Q: What surface does this nanobody cover on the antibiotic biosynthesis monooxygenase from Leptospira?

Target sequence: MIVIVSSYKVLEEKIEEFKRVSAEMAKESLETEEGVLRLDVLQGDGDAARFLFIEAYKSEAARKKHLETPQFVSWRRAVPEWFSQGSTSIQYLPIQTDLQK

Starting nanobody: QVQLQESGGGLVQTGGSLRLSCKASGRYISVVEFAWSRQAPGKQREFVASIYVESGNTYYSGSVKGRFTVSRDNAKETVYLQMNDLKPEDSAVYYCAADVDYIEDGLKISGYYWGRGTQVTVSS

Predicted complex (target, then binder):
């Protein structure tokens, strides 16, 4: 199991569209991809243009599969045009999580 | 740090062709996806094309499909955009972008980076 924490900041005029398409992508992935264990879409409380995704995958291979799914590719073609700055994702190994039952 | 450098822009007549290139550089990098976007004056930046490095899968916007081809050099962190049958509406600054994996201070990090852009101008 791996965890990815991804940070984004978007153009103000794209906030509502980013929320919608990100939630749709996350929902589709959680419903259809066995290797996707978590995909939380979080918005900054006090900075509405700032977002954090908490992602959990069964393996690195499962993450790589996710990156080429139709819903992720659709999301990836749209949202980088809305970023106001670069994005970063940092990989972690979970020590304690509710996903390790 | 990751840097992207575009080249190959210029002035071309309607119906002509150009080939853009972009090189990703940085210590211990692995590119996951290259993408091209463009921005015409007074317009929003828009997606043009992308290629996934491992699978080789490509994606195109409807406005360029059939005229543009994205490809990469397997031995280099370099992406190309072959633009054929160019039209005045293709005039824009073309930006290279990449989703890049790297290791920094023992952490596995991914980032999305843009180049500075290269101007393409299509005259009628």
């Amino acid at each position: 199991m791996i965890v990815i924490v991804s940070s984004y900041k978007v153009l103000e005029e794209k906030i509502e569209e980013f929320k919608r398409v990100s939630a749709e992508m996350a929902k589709e992935s959680l419903e259809t991809e066995e290797g996707v264990l978590r995909l939380d879409v979080l918005q900054g409380d006090g900075d509405a243009a700032r977002f954090l995704f908490i992602e959990a995958y069964k393996s690195e291979a499962a993450r790589k599969k996710h990156l080429e799914t139709p819903q992720f590719v659709s999301w990836r073609r749209a949202v980088p045009e809305w970023f106001s700055q670069g994005s970063t994702s940092i990989q972690y190994l979970p020590i304690q999580t509710d996903l390790q039952k | 740090q990751v840097q992207l450098q575009e080249s190959g822009g210029g002035l071309v007549q309607t119906g002509g062709s150009l080939r853009l290139s972009c090189k990703a550089s940085g210590r211990y990098i692995s590119v996951v996806e290259f993408a091209w976007s463009r921005q015409a004056p007074g317009k929003q930046r828009e997606f043009v094309a992308s290629i996934y490095v491992e699978s080789g899968n490509t994606y195109y916007s409807g406005s360029v499909k059939g005229r543009f081809t994205v490809s990469r050099d397997n031995a280099k962190e370099t992406v190309y955009l072959q633009m054929n049958d160019l039209k005045p509406e293709d005039s824009a600054v073309y930006y290279c972008a990449a989703d890049v994996d790297y290791i920094e201070d023992g952490l596995k990090i991914s980032g999305y980076y843009w180049g500075r852009g290269t101007q393409v101008t299509v005259s009628s």

A: It covers a helical face, running from target Glu60 past Leu67 and Arg76 to Glu81, and a neighboring strand, where its CDR3 loop pairs with the backbone of target Ser89 and Gln91. Numbering is sequential along each chain, with no antibody scheme. All structures and binding outcomes here are predictions from modeled complexes, not measurements. Each variant is compared with the reference, the best design up to that point.

Q: In CDR2, binder Ser55 hydrogen-bonds to target Glu68. What does Ser55Thr do?

A: The calculation finds little difference, so serine stays. Threonine only grazes Glu68, and binder Asn57 also loses its bond to that residue, while binder Gln44 gains one to target Lys14. These changes may roughly cancel.

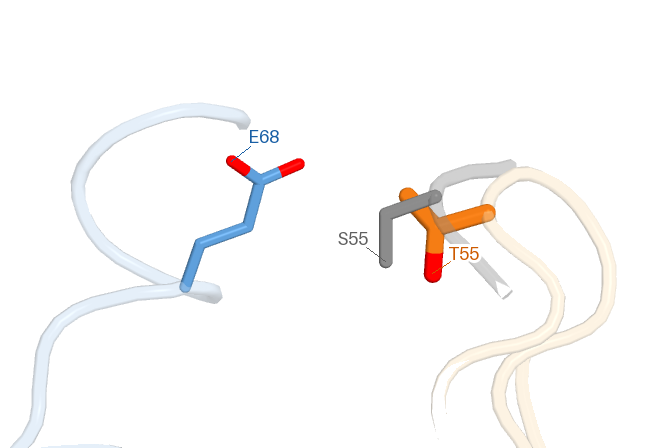
Ser55Thr beside target Glu68, with the old side chain gray, the new one orange and target residues blue. The close-ups each come from a single predicted structure, whose polar contacts are dashed; the text follows the consensus of the predictions, so the two can differ.

Q: Binder Tyr52, also in CDR2, lies against target Leu67 and Glu68 and hydrogen-bonds to the Leu67 backbone. What about Tyr52Phe?

A: It is predicted to boost binding greatly and becomes the reference. The nanobody shifts, and the ring touches target Leu67, Glu68 and Val73. Shedding the hydroxyl costs a hydrogen bond but probably lets the ring settle better on this partly hydrophobic patch.

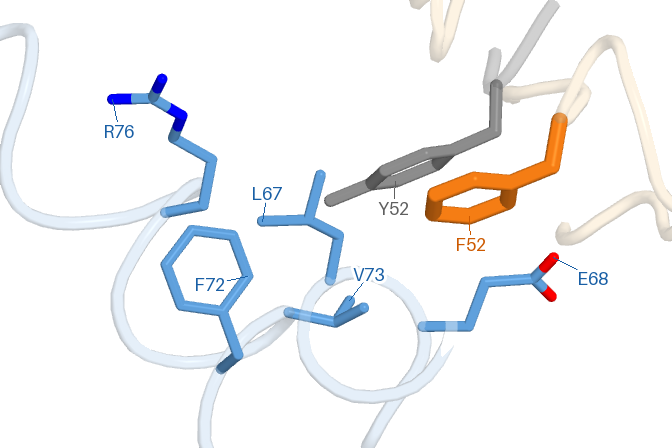
Tyr52Phe among target Leu67, Glu68, Phe72, Val73 and Arg76.

Q: Binder Ser110 in CDR3 makes a backbone hydrogen bond with target Ser89. How does Ser110Trp fare?

A: The calculation favors it, and it is carried forward. Tryptophan keeps the backbone bond, hydrogen-bonds to target Gln91, and lies against target Ile4, Glu60, Arg63, Lys64 and Leu67. Its broad ring likely fills space between helix and strand that serine leaves open.

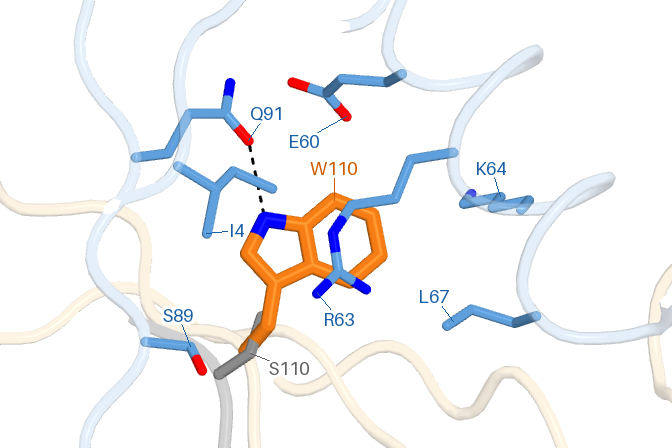
Ser110Trp with target Ile4, Glu60, Arg63, Lys64, Leu67, Ser89 and Gln91.

Q: With binder Trp110 spanning that helix and strand, what happens in Trp110Gln?

A: Predicted binding diminishes, so tryptophan remains. Glutamine preserves the bonds to target Ser89 and Gln91 and still touches Ile4 and Arg63, but loses Glu60, Lys64 and Leu67. The hydrogen bonds alone apparently cannot replace the ring's surface.

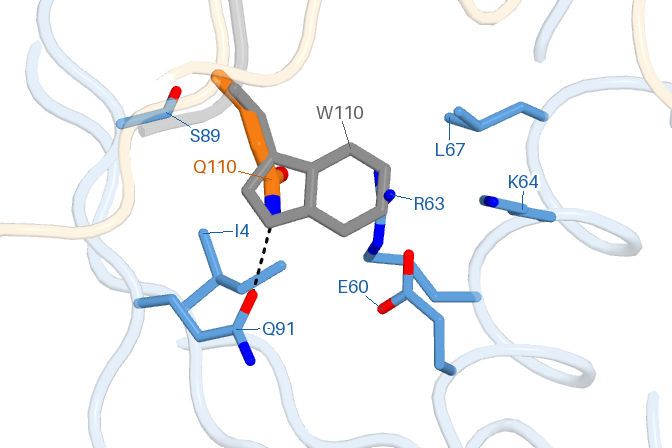
Trp110Gln with target Ile4, Glu60, Arg63, Lys64, Leu67, Ser89 and Gln91.

Q: In CDR1, binder Val32 rests against target Lys64 and Leu67. And Val32Pro?

A: That substitution is strongly disfavored by the calculation and is dropped. Proline touches only Leu67, and binder Tyr59 loses its hydrogen bond to target Glu68. Proline restricts the backbone and lacks an amide hydrogen, so it may distort the loop.

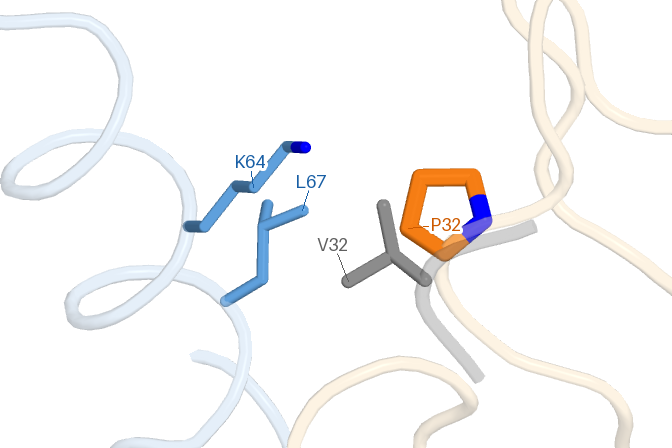
Val32Pro beside target Lys64 and Leu67.

Q: Binder Asp101 in CDR3 just brushes target Lys64. What comes of Asp101Glu?

A: It is predicted to diminish binding sharply, and aspartate stays. Glutamate finds no lasting target contact, and binder Val32 comes away from target Lys64 and Leu67. The longer side chain may disturb neighboring loops, though the contacts do not explain so large an effect.

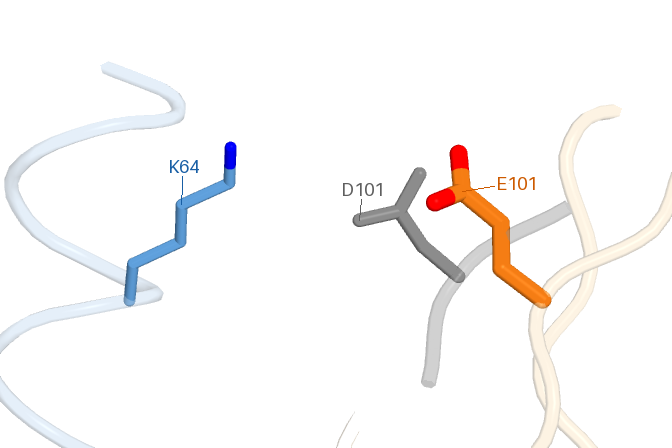
Asp101Glu near target Lys64.

Q: Binder Glu33 in CDR1 forms a salt bridge with target Arg77 in the reference. What does Glu33Ala do?

A: This variant is favored by the calculation and becomes the reference. Alanine has no steady contact with the target, while binder Asp99 gains one with target Leu67 and binder Trp110 loses its own. Perhaps the salt bridge does not repay the cost of stripping water from glutamate, but the contacts leave the cause open.

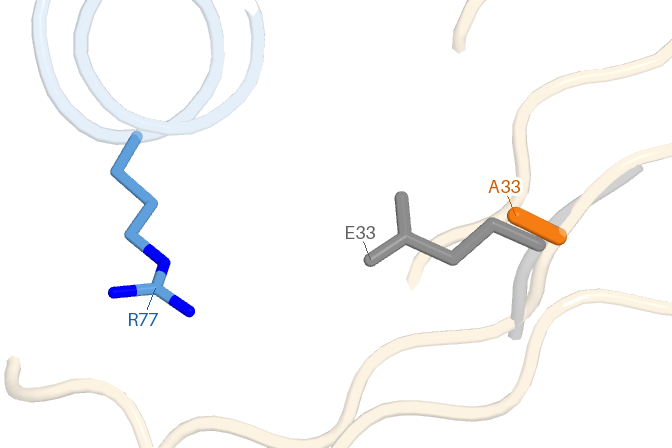
Glu33Ala near target Arg77.

Q: Binder Trp110 now touches target Ile4, Glu60, Arg63 and Lys64 and bonds to Ser89 and Gln91. What about Trp110Asp?

A: The calculation disfavors it heavily, and it is discarded. Aspartate keeps the Ser89 backbone bond and forms a salt bridge with Arg63, but gives up the other contacts. Charge pairing seems a poor substitute for filling this site.

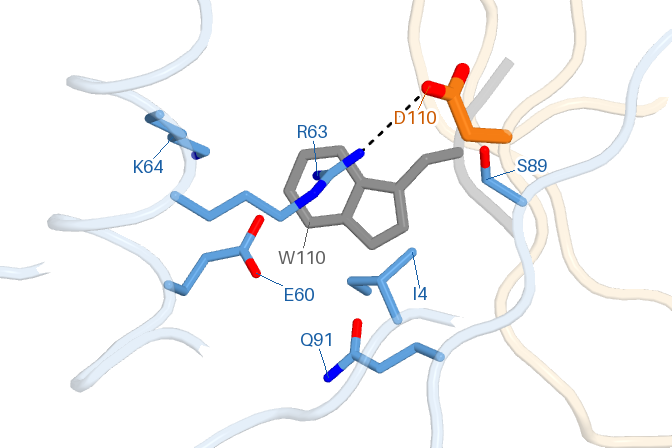
Trp110Asp with target Ile4, Glu60, Arg63, Lys64, Ser89 and Gln91.

Q: Binder Tyr28 in CDR1 has no persistent target contact. How does Tyr28Asn compare?

A: Predicted binding is essentially unchanged, and the reference stands. Asparagine also stays clear of the target, which probably explains the tolerance, although the salt bridge from binder Glu54 to target Lys64 disappears.

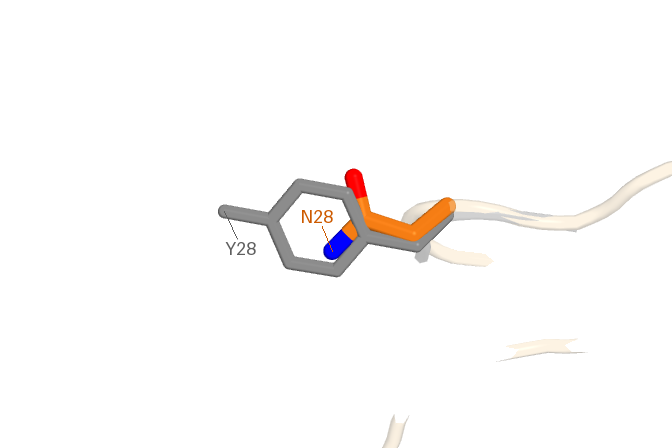
Tyr28Asn, with no target residue close enough to be drawn.

Q: In CDR3, binder Leu107 leans on target Ile90. And Leu107Ile?

A: The calculation neither favors nor disfavors it, so leucine is kept. Isoleucine only skims Ile90, suggesting that a close fit here matters little.

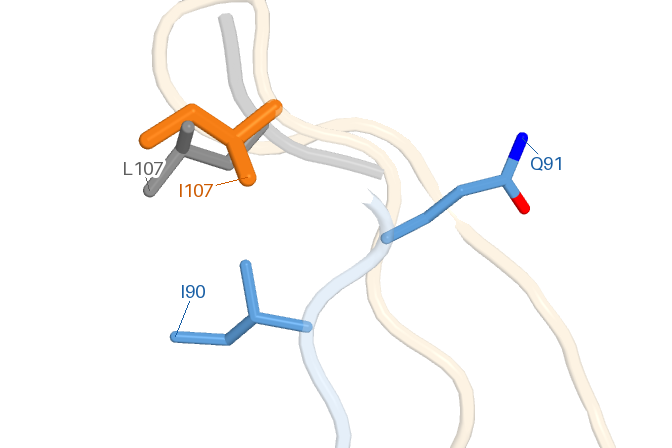
Leu107Ile beside target Ile90 and Gln91.

Q: Binder Ser55 still hydrogen-bonds to target Glu68. What does Ser55Leu do?

A: It is predicted to diminish binding and is left behind. Leucine hardly reaches Glu68, and binder Tyr59 loses its hold on that residue too. Threonine gives up the serine's bond without penalty, so the likelier problem is a larger, nonpolar group beside the carboxylate.

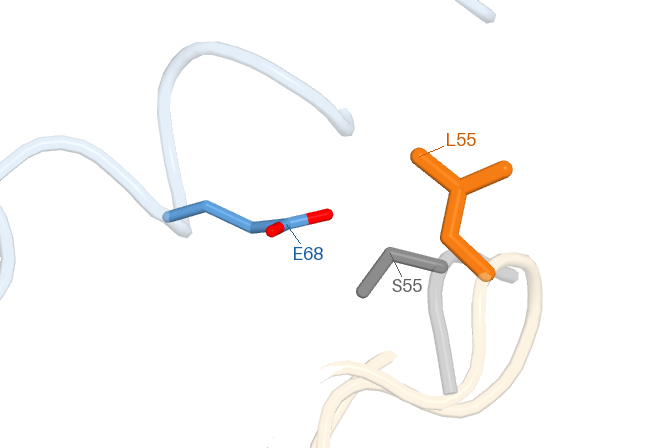
Ser55Leu beside target Glu68.

Q: Back at binder Trp110, between the target's Arg63 helix and Ser89 strand, how does Trp110His fare?

A: The two come out about level in the calculation, and tryptophan stays. Histidine touches target Ile4, Arg63 and Gln91 and keeps the bonds to Ser89 and Gln91. It loses Glu60 and Lys64, as glutamine does, so a flat aromatic ring may matter more than sheer reach.

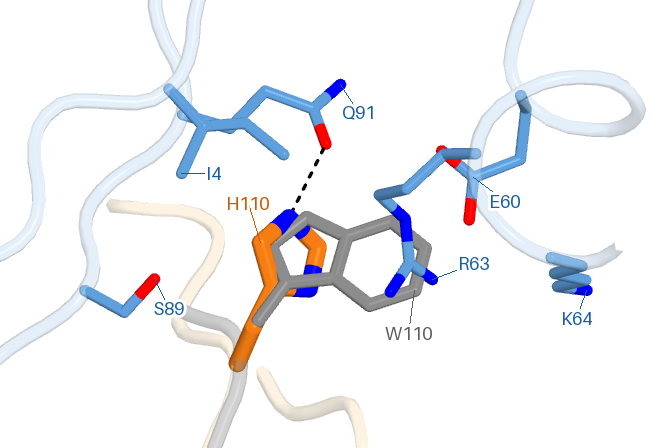
Trp110His with target Ile4, Glu60, Arg63, Lys64, Ser89 and Gln91.

Q: Binder Phe52 sits against target Glu68 in this reference. What about Phe52Trp?

A: A large drop in binding is predicted, so phenylalanine remains. Tryptophan reaches target Leu67, Phe72, Val73 and Arg76, but the nanobody shifts, pulling binder Val32 and Glu54 off target Lys64 and bringing Glu54 near the like-charged target Glu68. The larger ring seems to fit only at its neighbors' expense.

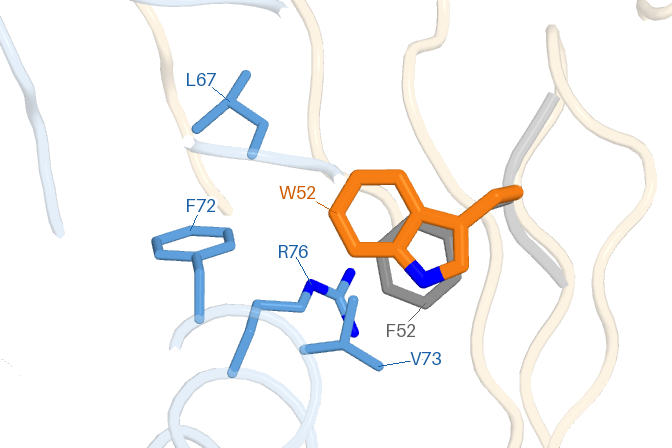
Phe52Trp with target Leu67, Phe72, Val73 and Arg76, the old binder laid onto the new pose.

Q: Binder Tyr112 in CDR3 lies against target Arg76 and Pro80. What happens with Tyr112Trp?

A: The calculation strongly disfavors it, and it is not kept. Tryptophan touches the same residues, but binder Lys108 loses its salt bridge with target Glu60, and binder Tyr59 its packing against target Glu68. The different ring shape may unsettle the interface farther away.

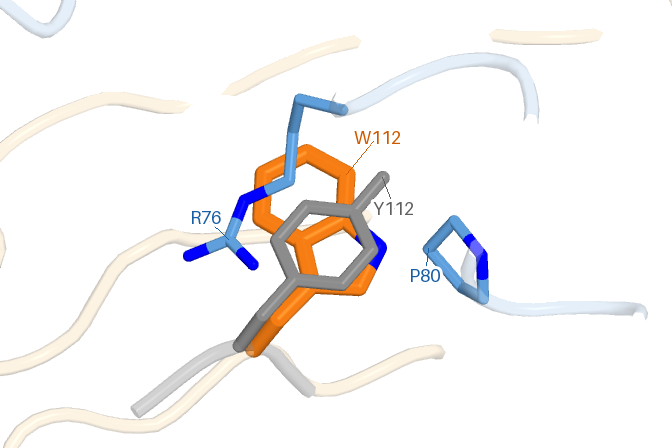
Tyr112Trp against target Arg76 and Pro80.

Q: Binder Asp99 in CDR3 touches target Leu67 and forms a salt bridge with target Arg76. And Asp99Trp?

A: It is predicted to diminish binding greatly, so aspartate stays. The modeling yields no reliable placement of the nanobody, leaving no new contacts to describe. Lost charge pairing and added bulk are both plausible causes.

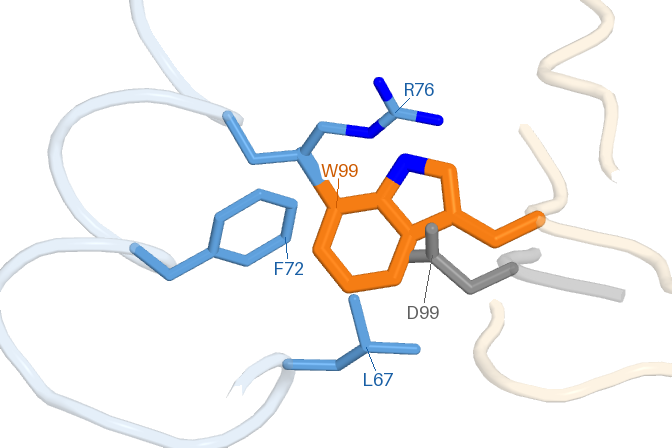
Asp99Trp near target Leu67, Phe72 and Arg76.

Q: With binder Phe52 against target Glu68, what does Phe52Tyr do now that positions 33 and 110 have changed?

A: It is heavily disfavored by the calculation and is set aside. Tyrosine touches target Glu68 and Val73, the nanobody shifts, and binder Val32 loses target Lys64 and Leu67. This mirrors the earlier swap, supporting the inference that the site accommodates a hydroxyl poorly.

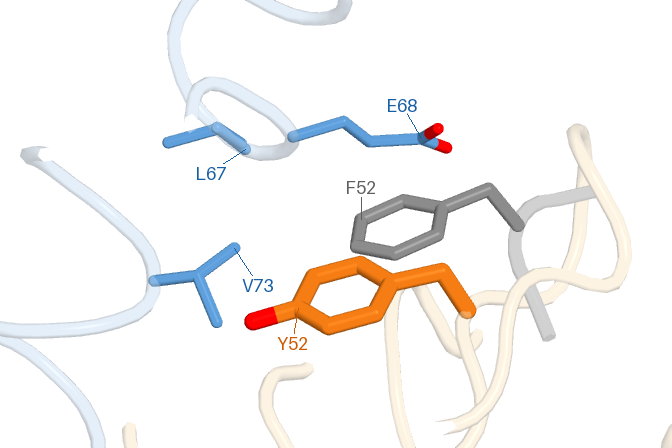
Phe52Tyr with target Leu67, Glu68 and Val73.

Q: Returning to binder Tyr112, against target Arg76 and Pro80, how does Tyr112Leu fare?

A: Predicted binding falls steeply, and tyrosine is retained. Leucine still touches both residues, but binder Val32 loses target Lys64 and binder Asp99 loses target Leu67. With tryptophan also disfavored, tyrosine's particular shape or hydroxyl probably matters, though the contacts do not show which.

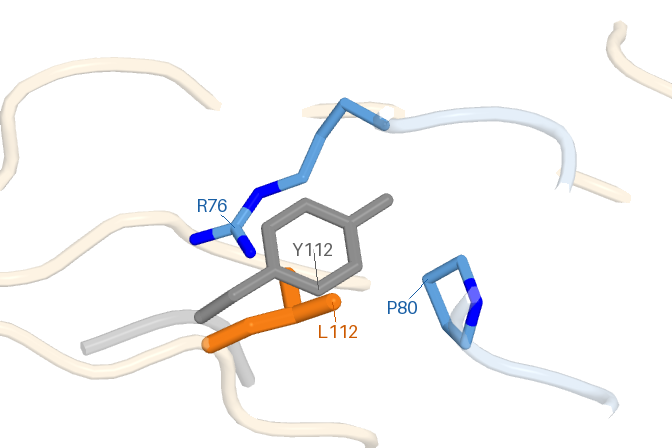
Tyr112Leu against target Arg76 and Pro80.

Q: Which design comes out best overall?

A: The one combining Tyr52Phe, Ser110Trp and Glu33Ala. It is predicted to bind far better than the starting nanobody, and its interface is modeled with confidence.

Final nanobody: QVQLQESGGGLVQTGGSLRLSCKASGRYISVVAFAWSRQAPGKQREFVASIFVESGNTYYSGSVKGRFTVSRDNAKETVYLQMNDLKPEDSAVYYCAADVDYIEDGLKIWGYYWGRGTQVTVSS

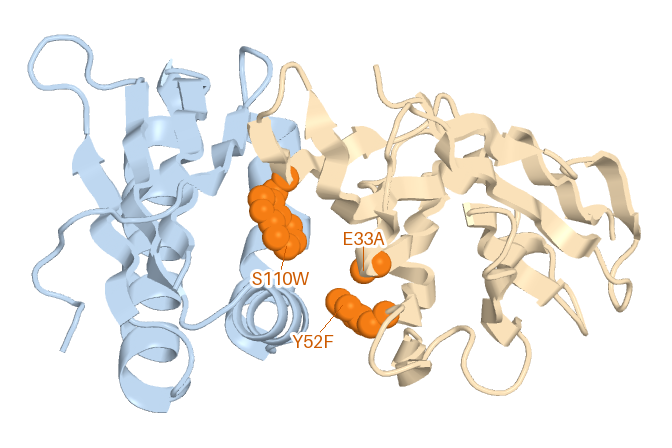
The final complex, with the target pale blue, the binder pale orange and side chains that differ from the start as orange spheres.

Q: What does this target want from a binder?

A: The predictions favor well-fitted aromatic rings: phenylalanine at binder position 52 beside target Glu68, tryptophan or histidine at 110 against target Ile4 and Arg63, and tyrosine at 112 over target Arg76 and Pro80. They also favor valine at 32, alanine over glutamate at 33, serine or threonine at 55, and aspartate at 99 and 101, with the one at 99 paired to target Arg76. Binder positions 28 and 107 tolerate the substitutions tried.

The modeled interface also includes backbone pairing of binder Lys108 and Trp110 with the target strand, hydrogen bonds from binder Asn57 and Tyr59 to target Glu68, and framework contacts from binder Phe47 and Trp114 to target Arg77 and Pro80, although no variant tests these directly.

The predictions argue against adding a hydroxyl or bulk at binder position 52, proline at 32, leucine at 55, tryptophan at 99, a longer acid at 101, small or nonaromatic polar residues at 110, and tryptophan or leucine at 112. On this surface, an extra salt bridge or contact appears to count for less than a side chain that fits without displacing its neighbors.